Nanobody substitutions against a Mucilaginibacter zinc finger protein

The target is the CHC2 zinc finger domain-containing protein from Mucilaginibacter.

Target sequence: MTILAGVITANFYMSVTSSNLVNLAAKYMILKESRRSLRGQCPFHEDAGESLMISPDKNIFKCFGCGKEGGPAEFKFAIEQLNKA

Starting nanobody, numbered sequentially along the chain: EVQLVESGGGLVRAGGSLRLSCAASLRGVSIDDAIMGWFRQDPGKEREFVAAIWWDDGSTSYPDSVKGRFTISKDNARNAVYLQMNNLKPEDTAVYYCAVDAWLLRLGRFARYWGQGTQVTVSS

All structures and binding outcomes here are computed predictions, not measurements.

1. What do Ser30→Asp, Trp54→Gln and Asp101→Gln do to the starting nanobody? Prediction: the variant is far more likely to bind, by the model, and becomes the running best. In CDR1, Asp30 forms a salt bridge with target Arg36, where serine had no stable contact. In CDR2, Gln54 loses tryptophan's contact with target Met53. In CDR3, Gln101 adds hydrogen bonds to the backbone of target Lys62 and Phe64, plausibly because an amide can donate them and a carboxylate cannot.

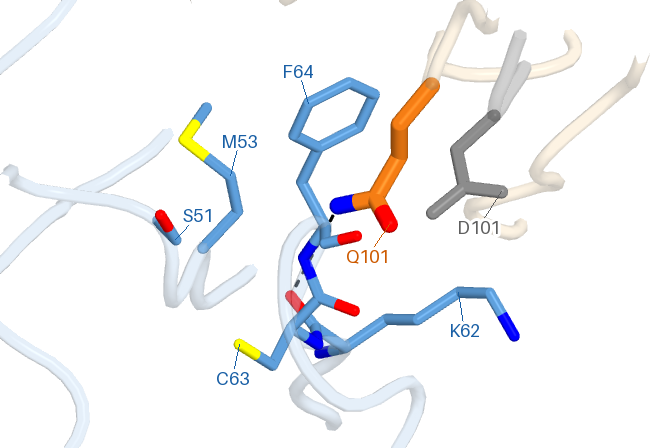
Asp101→Gln near target Lys62 and Phe64, with the old side chain gray, the new one orange and target residues blue. Only one of the repeated predictions is pictured each time, with dashes for its possible hydrogen bonds; the text counts only contacts that most of the models share.

2. How does the running best respond to Asp30→Ser, Ser61→Phe and Gly108→Ala? Prediction: it is predicted to bind far worse, with no reliable placement on the target. Ser30 lacks the charge that paired with target Arg36, and phenylalanine may crowd target Ala48, which Ser61 touched. Without a dependable structure, both explanations are tentative.

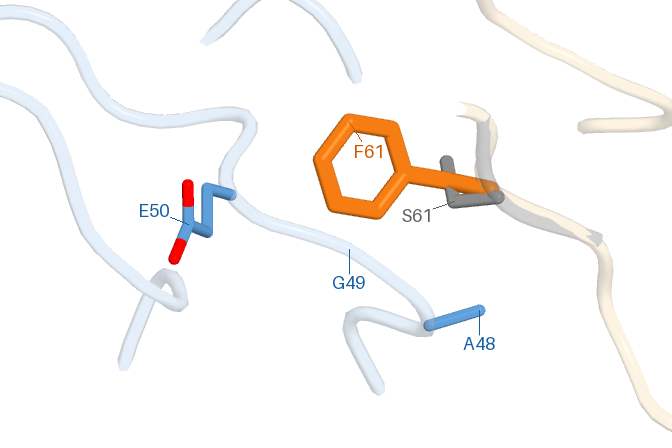
Ser61→Phe near target Ala48, Gly49 and Glu50, overlaid on the earlier pose.

3. What follows from Ile31→Phe, Ile35→Arg, Ser61→Asp and Trp103→Leu? Prediction: this variant is predicted to bind better and becomes the running best. Ile35 touched only target Phe64, whereas the longer Arg35 also reaches target Ser51 and Met53. Arg35 and Asp61 both hydrogen-bond to the backbone of target Glu50, which may offset their sitting near like charges, target Arg39 and Glu50 respectively. Leu103 touches less than tryptophan did, and position 31 still has no lasting contact.

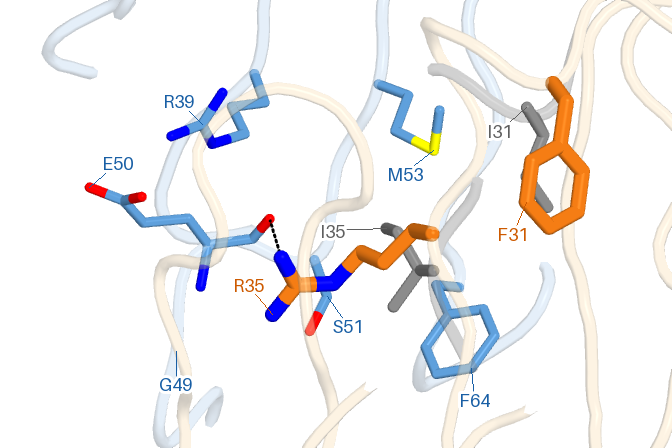
Ile35→Arg and Ile31→Phe, with target Glu50, Ser51, Met53 and Phe64.

4. What is the effect of Arg35→Lys, Ser59→Asn, Leu105→Arg and Arg112→Lys? Prediction: the variant is less likely to bind, by the model, and is set aside. Lys35 retains only the contact with target Phe64. Lys112 keeps a backbone hydrogen bond to target Phe64 but loses the one to Gly65, so charge alone seems no substitute for arginine's broad, branched tip. Asn59 loses a hydrogen bond to target Arg39, and Arg105 brings positive charge near target Arg35.

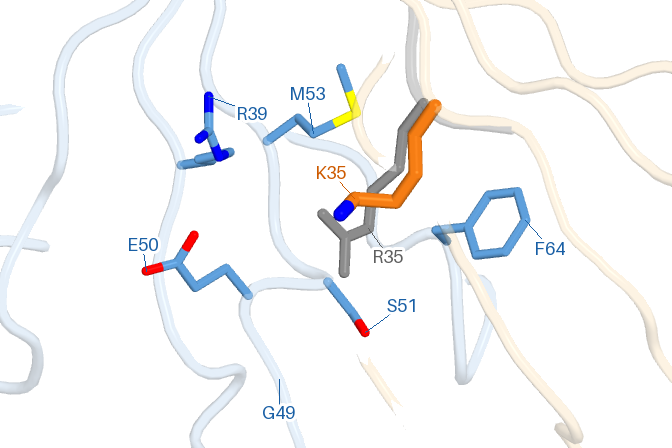
Arg35→Lys near target Glu50, Met53 and Phe64.

5. How do Val100→Thr, Gln101→Ala and Phe110→Trp fare? Prediction: the variant is predicted to bind far worse, so the running best stands. Ala101 still touches target Phe64 but loses target Met53 and the backbone hydrogen bond to Lys62. Trp110 keeps phenylalanine's contacts and adds target Ser37, while position 100 remains marginal. The shortening at 101 is the most visible loss.

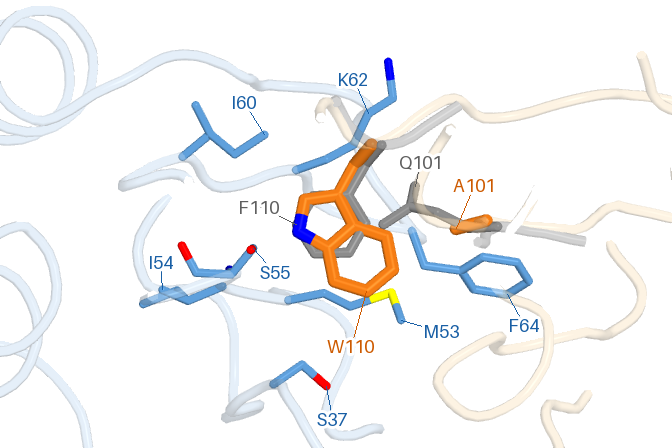
Phe110→Trp and Gln101→Ala with target Met53, Lys62 and Phe64.

6. What happens with Asp30→Gly, Gln101→Ile and Arg112→Ser? Prediction: by the model, binding is far less likely, and the variant is dropped. Ile101 lies against the same target residues as glutamine, but its side chain cannot hydrogen-bond. Ser112 no longer reaches target Phe64 and Gly65, and Gly30 gives up the salt bridge to target Arg36. Retained packing apparently cannot cover these losses.

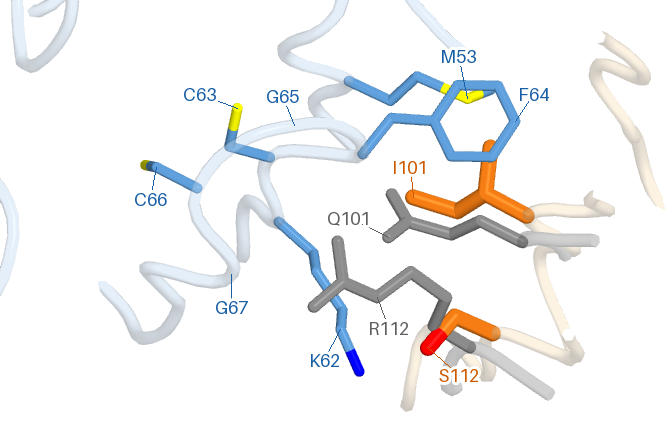
Gln101→Ile and Arg112→Ser near target Lys62, Phe64 and Gly65.

7. What comes of Asp30→Asn with Asp57→Leu? Prediction: the pair is predicted to bind worse and is not kept. Salt bridges to target Arg36 and Arg39 both disappear, although binder Asp56 gains one with target Arg35. Asparagine is about the size of aspartate yet holds no contact, suggesting that charge matters at position 30.

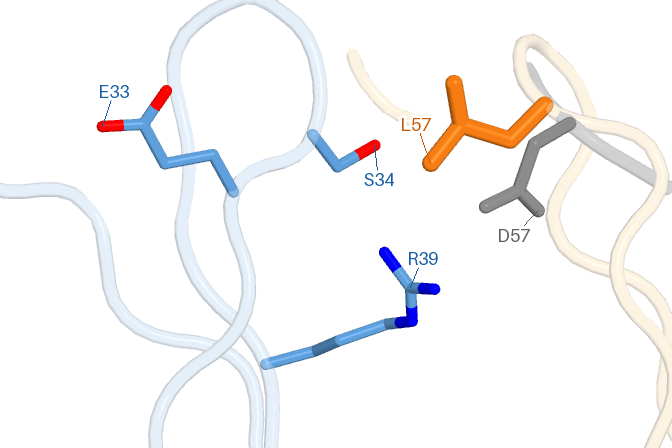
Asp57→Leu beside target Glu33, Ser34 and Arg39.

8. Where do Arg35→Ile, Gln54→Trp and Gln101→Asp lead? Prediction: the variant is far less likely to bind, by the model, leaving the running best unchanged. Ile35 loses the backbone hydrogen bond to target Glu50, though Trp54 makes one. Asp101 trades the backbone hydrogen bond to target Lys62 for a salt bridge and loses target Met53. An added charge pair evidently does not guarantee a better prediction.

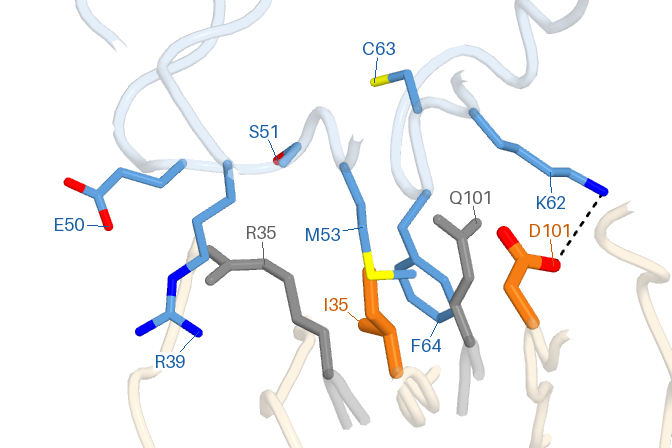
Arg35→Ile and Gln101→Asp with target Glu50, Met53 and Lys62.

9. How does CDR3 take Arg109→Lys, Phe110→Leu and Arg112→Pro? Prediction: the variant is predicted to bind far worse and cannot be placed with confidence. Phe110 covered target Met53 to Ser55 and Ile60 to Lys62, a surface leucine may be too small to span. Proline lacks the side-chain donors that Arg112 offered the target backbone. Arg109 only grazed target Ile60.

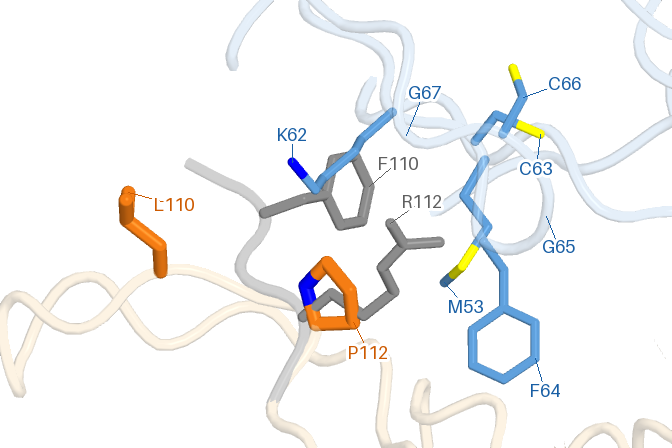
Phe110→Leu and Arg112→Pro near target Met53, Lys62 and Phe64, overlaid on the earlier pose.

10. What results from Asp56→Ser, Ser59→Ala and Leu104→Asp? Prediction: binding is more likely, by the model, and this becomes the running best. Ser56 hydrogen-bonds to target Ser34, which aspartate merely touched, and binder Asp33 bonds to that serine too. These additions may explain the gain. Ala59 gives up a hydrogen bond to target Arg39, which therefore seems dispensable, and position 104 has no stable contact either way.

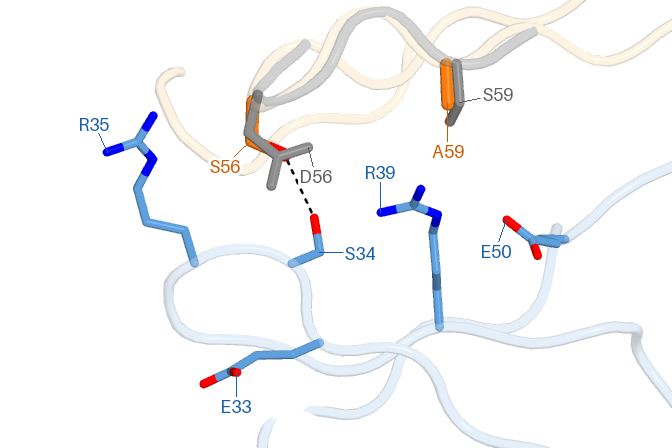
Asp56→Ser and Ser59→Ala near target Ser34, Arg35 and Arg39.

11. What do Asp33→Pro, Gly37→Lys and Gln101→Tyr change? Prediction: the variant is predicted to bind far worse, and its position on the target is uncertain. Proline cannot reproduce Asp33's hydrogen bonds to target Ser34, Arg36 and Ser37. Lys37 and Tyr101 both add bulk near target Phe64 and may crowd it.

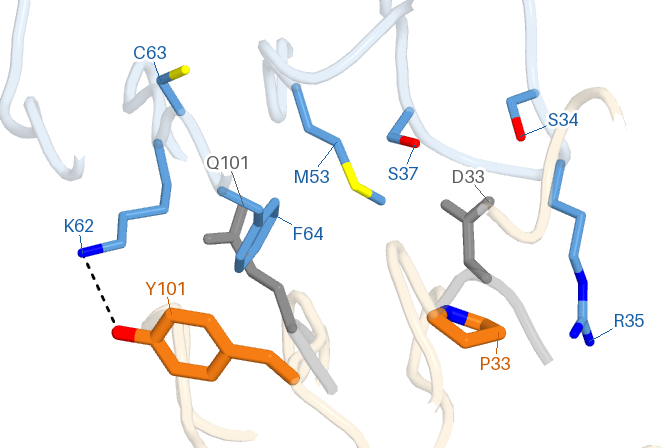
Asp33→Pro and Gln101→Tyr with target Ser34, Ser37, Lys62 and Phe64.

12. How does the design fare with Asp30→Arg, Val100→Ala and Gln101→Ser? Prediction: it is far less likely to bind, by the model, and is discarded. The nanobody adopts a different pose, with Arg30 hydrogen-bonding to target Asn23 and Leu31, and Ser101 only brushing target Ile30. Reversing the charge opposite target Arg36 while shortening residue 101 plausibly undermines the earlier arrangement.

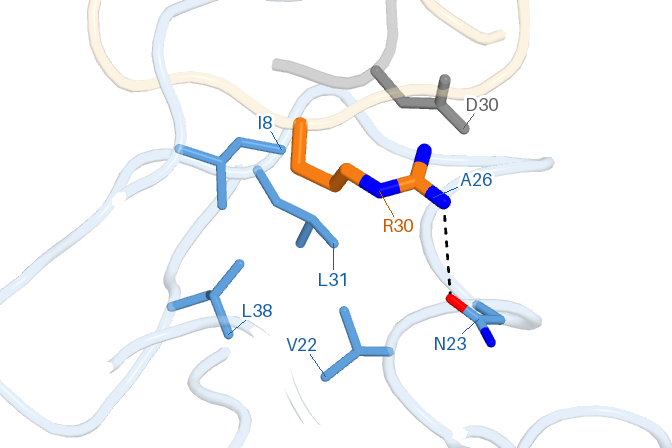
Asp30→Arg near target Asn23 and Leu31, with the old binder overlaid on the new pose.

13. What is the outcome of Asp30→Ser, Gln54→Trp and Leu103→Trp? Prediction: this combination is predicted to bind far worse, and the running best stays. Ser30 loses the salt bridge to target Arg36, while Trp54 and binder Asp33 lose hydrogen bonds to target Ser34. Trp103 adds contact with target Ile60, which apparently does not compensate.

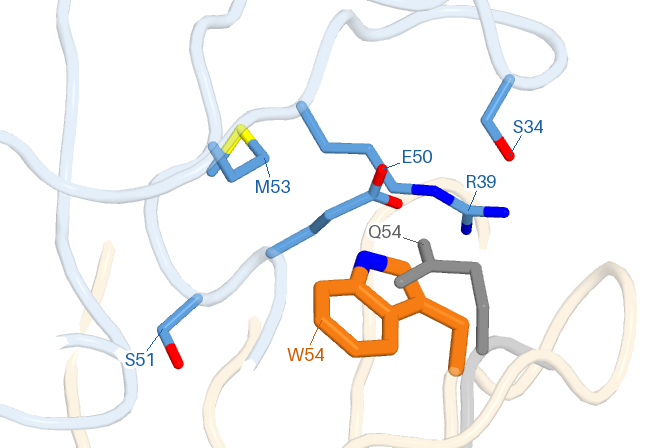
Gln54→Trp near target Ser34 and Arg39.

14. What about Asp33→Glu with Met36→Arg? Prediction: the variant is predicted to bind better and takes over as the running best. Glu33 keeps the hydrogen bonds to target Ser34 and Ser37 and rests against target Arg36, but loses aspartate's backbone bonds. Binder Arg36, like methionine, hardly reaches target Phe64. Gln101 regains its backbone hydrogen bond to target Phe64, though these mixed changes do not clearly explain the gain.

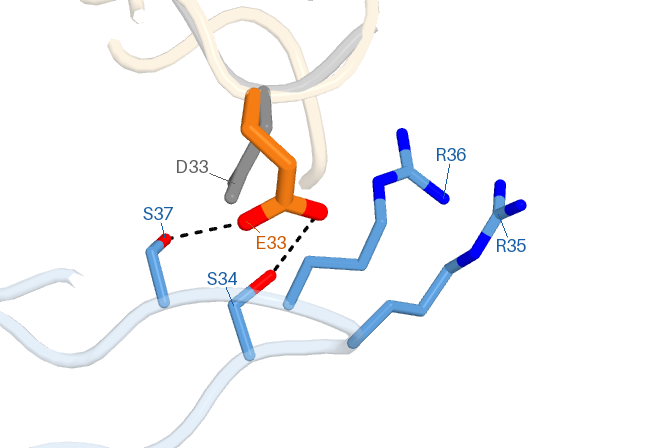
Asp33→Glu beside target Ser34, Arg36 and Ser37.

15. How do Arg35→Met, Ser56→Asp and Gln101→Asn compare with the running best? Prediction: the model rates binding far less likely and finds no dependable pose. Asparagine keeps the amide but is one carbon shorter, perhaps too short to reach the backbone of target Lys62 and Phe64. Met35 lacks arginine's donors for target Glu50, and Asp56 replaces the hydroxyl that bonded to target Ser34.

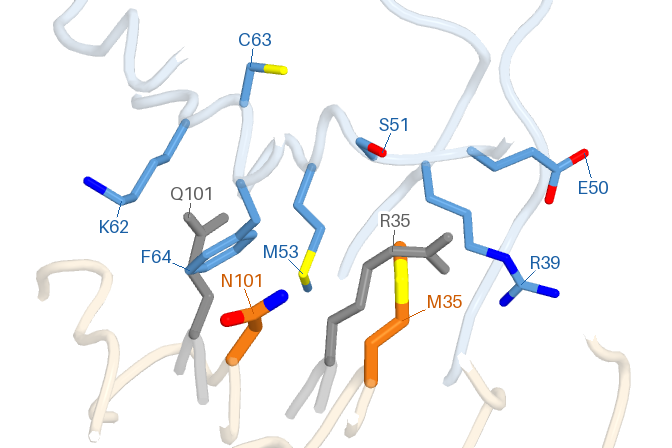
Gln101→Asn and Arg35→Met near target Glu50, Lys62 and Phe64, overlaid on the earlier pose.

16. What follows Glu33→Trp, Ser56→Gly and Gly108→Met? Prediction: the variant is predicted to bind far worse, with no trustworthy complex. The first two substitutions remove side chains that hydrogen-bonded to target Ser34, and tryptophan may be too bulky for that polar loop. Met108 also adds volume near target Lys58 and Ile60.

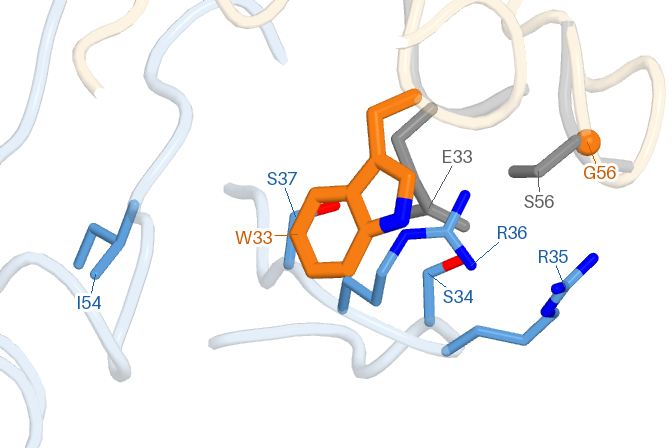
Glu33→Trp and Ser56→Gly near target Ser34 and Ser37, overlaid on the earlier pose.

17. What do Arg35→Asp, Gln54→Trp, Gln101→Tyr and Arg112→Gln do together? Prediction: they make binding far less likely, by the model, and leave the pose unresolved. Three side chains that touched target Phe64 and hydrogen-bonded to the target backbone change at once. Asp35 could also repel target Glu50, and Trp54 adds bulk beside target Arg39. Their effects cannot be separated.

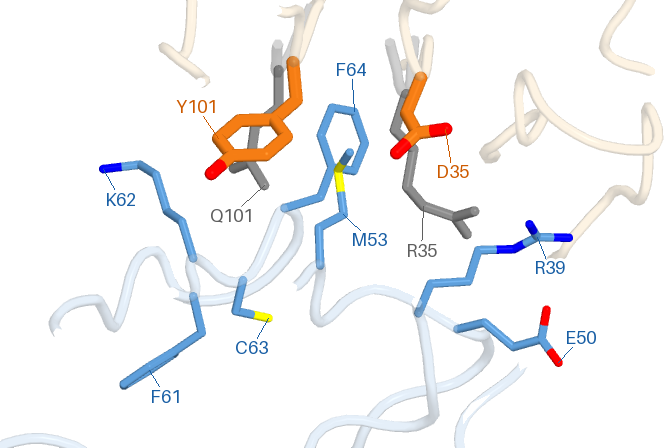
Gln101→Tyr and Arg35→Asp near target Glu50, Lys62 and Phe64, overlaid on the earlier pose.

18. How does CDR1 respond to Asp30→Ser, Glu33→Asp and Arg35→Ile? Prediction: the variant is predicted to bind far worse and has no reliable placement. Aspartate served at position 33 in earlier running bests. The likelier causes are the missing charge opposite target Arg36 and isoleucine's inability to bond to the backbone of target Glu50.

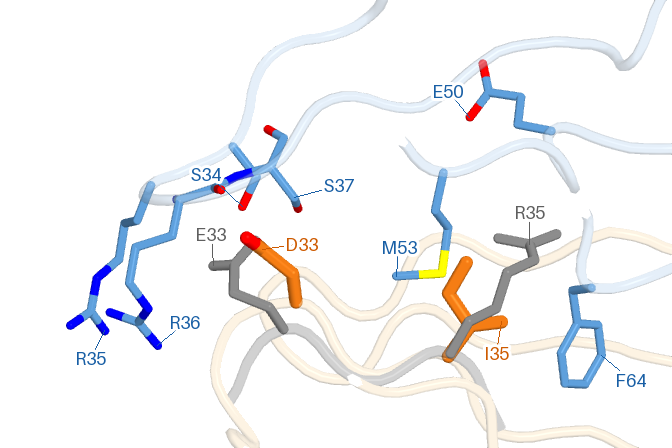
Arg35→Ile and Glu33→Asp near target Ser34, Ser37 and Glu50, overlaid on the earlier pose.

19. What is the effect of Arg36→Met, Ala59→Gln, Gln101→Trp and Arg112→Tyr? Prediction: by the model, the variant is far less likely to bind, and no convincing pose emerges. Large rings at 101 and 112 probably cannot recreate the backbone hydrogen bonds around target Phe64. Positions 36 and 59 had only marginal target contacts.

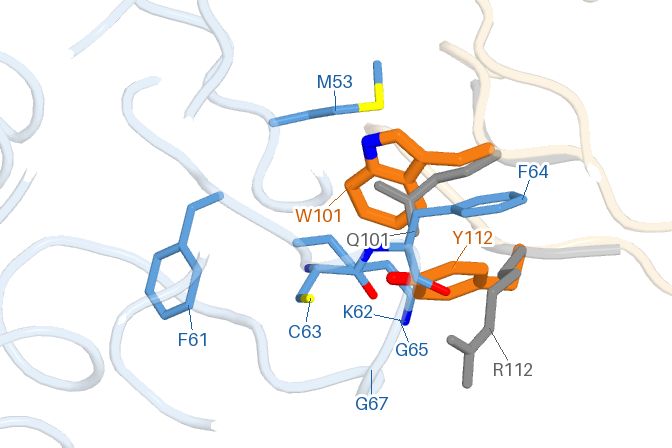
Gln101→Trp and Arg112→Tyr near target Lys62, Phe64 and Gly65, overlaid on the earlier pose.

The overall best is variant 14, which also carries the substitutions of variants 1, 3 and 10. It has a confidently modelled interface and is predicted to bind far better than the starting nanobody.

Final sequence: EVQLVESGGGLVRAGGSLRLSCAASLRGVDFDEARRGWFRQDPGKEREFVAAIQWSDGATDYPDSVKGRFTISKDNARNAVYLQMNNLKPEDTAVYYCAVQALDLRLGRFARYWGQGTQVTVSS

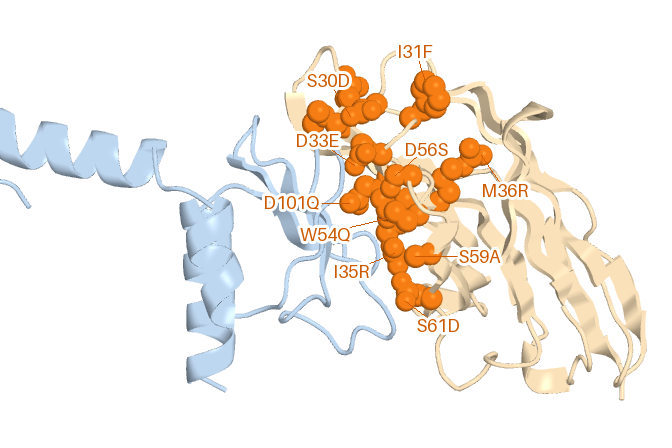
The final complex, with the target pale blue, the binder pale orange and side chains that differ from the start as orange spheres.

What the predictions favor against this target is packing around its Phe64, combined with hydrogen bonds to the nearby backbone. Binder Phe39, Ala52 and Ala99 supply nonpolar contact. Binder Arg35, Gln101 and Arg112 supply long side chains that both pack and donate hydrogen bonds, reaching target Glu50, Lys62, Phe64 and Gly65 between them. Binder Phe110 lays an aromatic ring across the neighboring strands.

At the target's basic, serine-containing stretch from Ser34 to Arg39, the predictions favor acidic and small polar partners: binder Asp30 and Asp32 for target Arg36, Asp57 for target Arg39, and Glu33 and Ser56 for the serines.

They argue against removing the negative charge at binder position 30, replacing Arg35, Gln101 or Arg112 even with close relatives, and restoring tryptophan at 54. Every variant that did any of these is predicted to bind worse, but substitutions always came in groups, so each position's share remains an inference.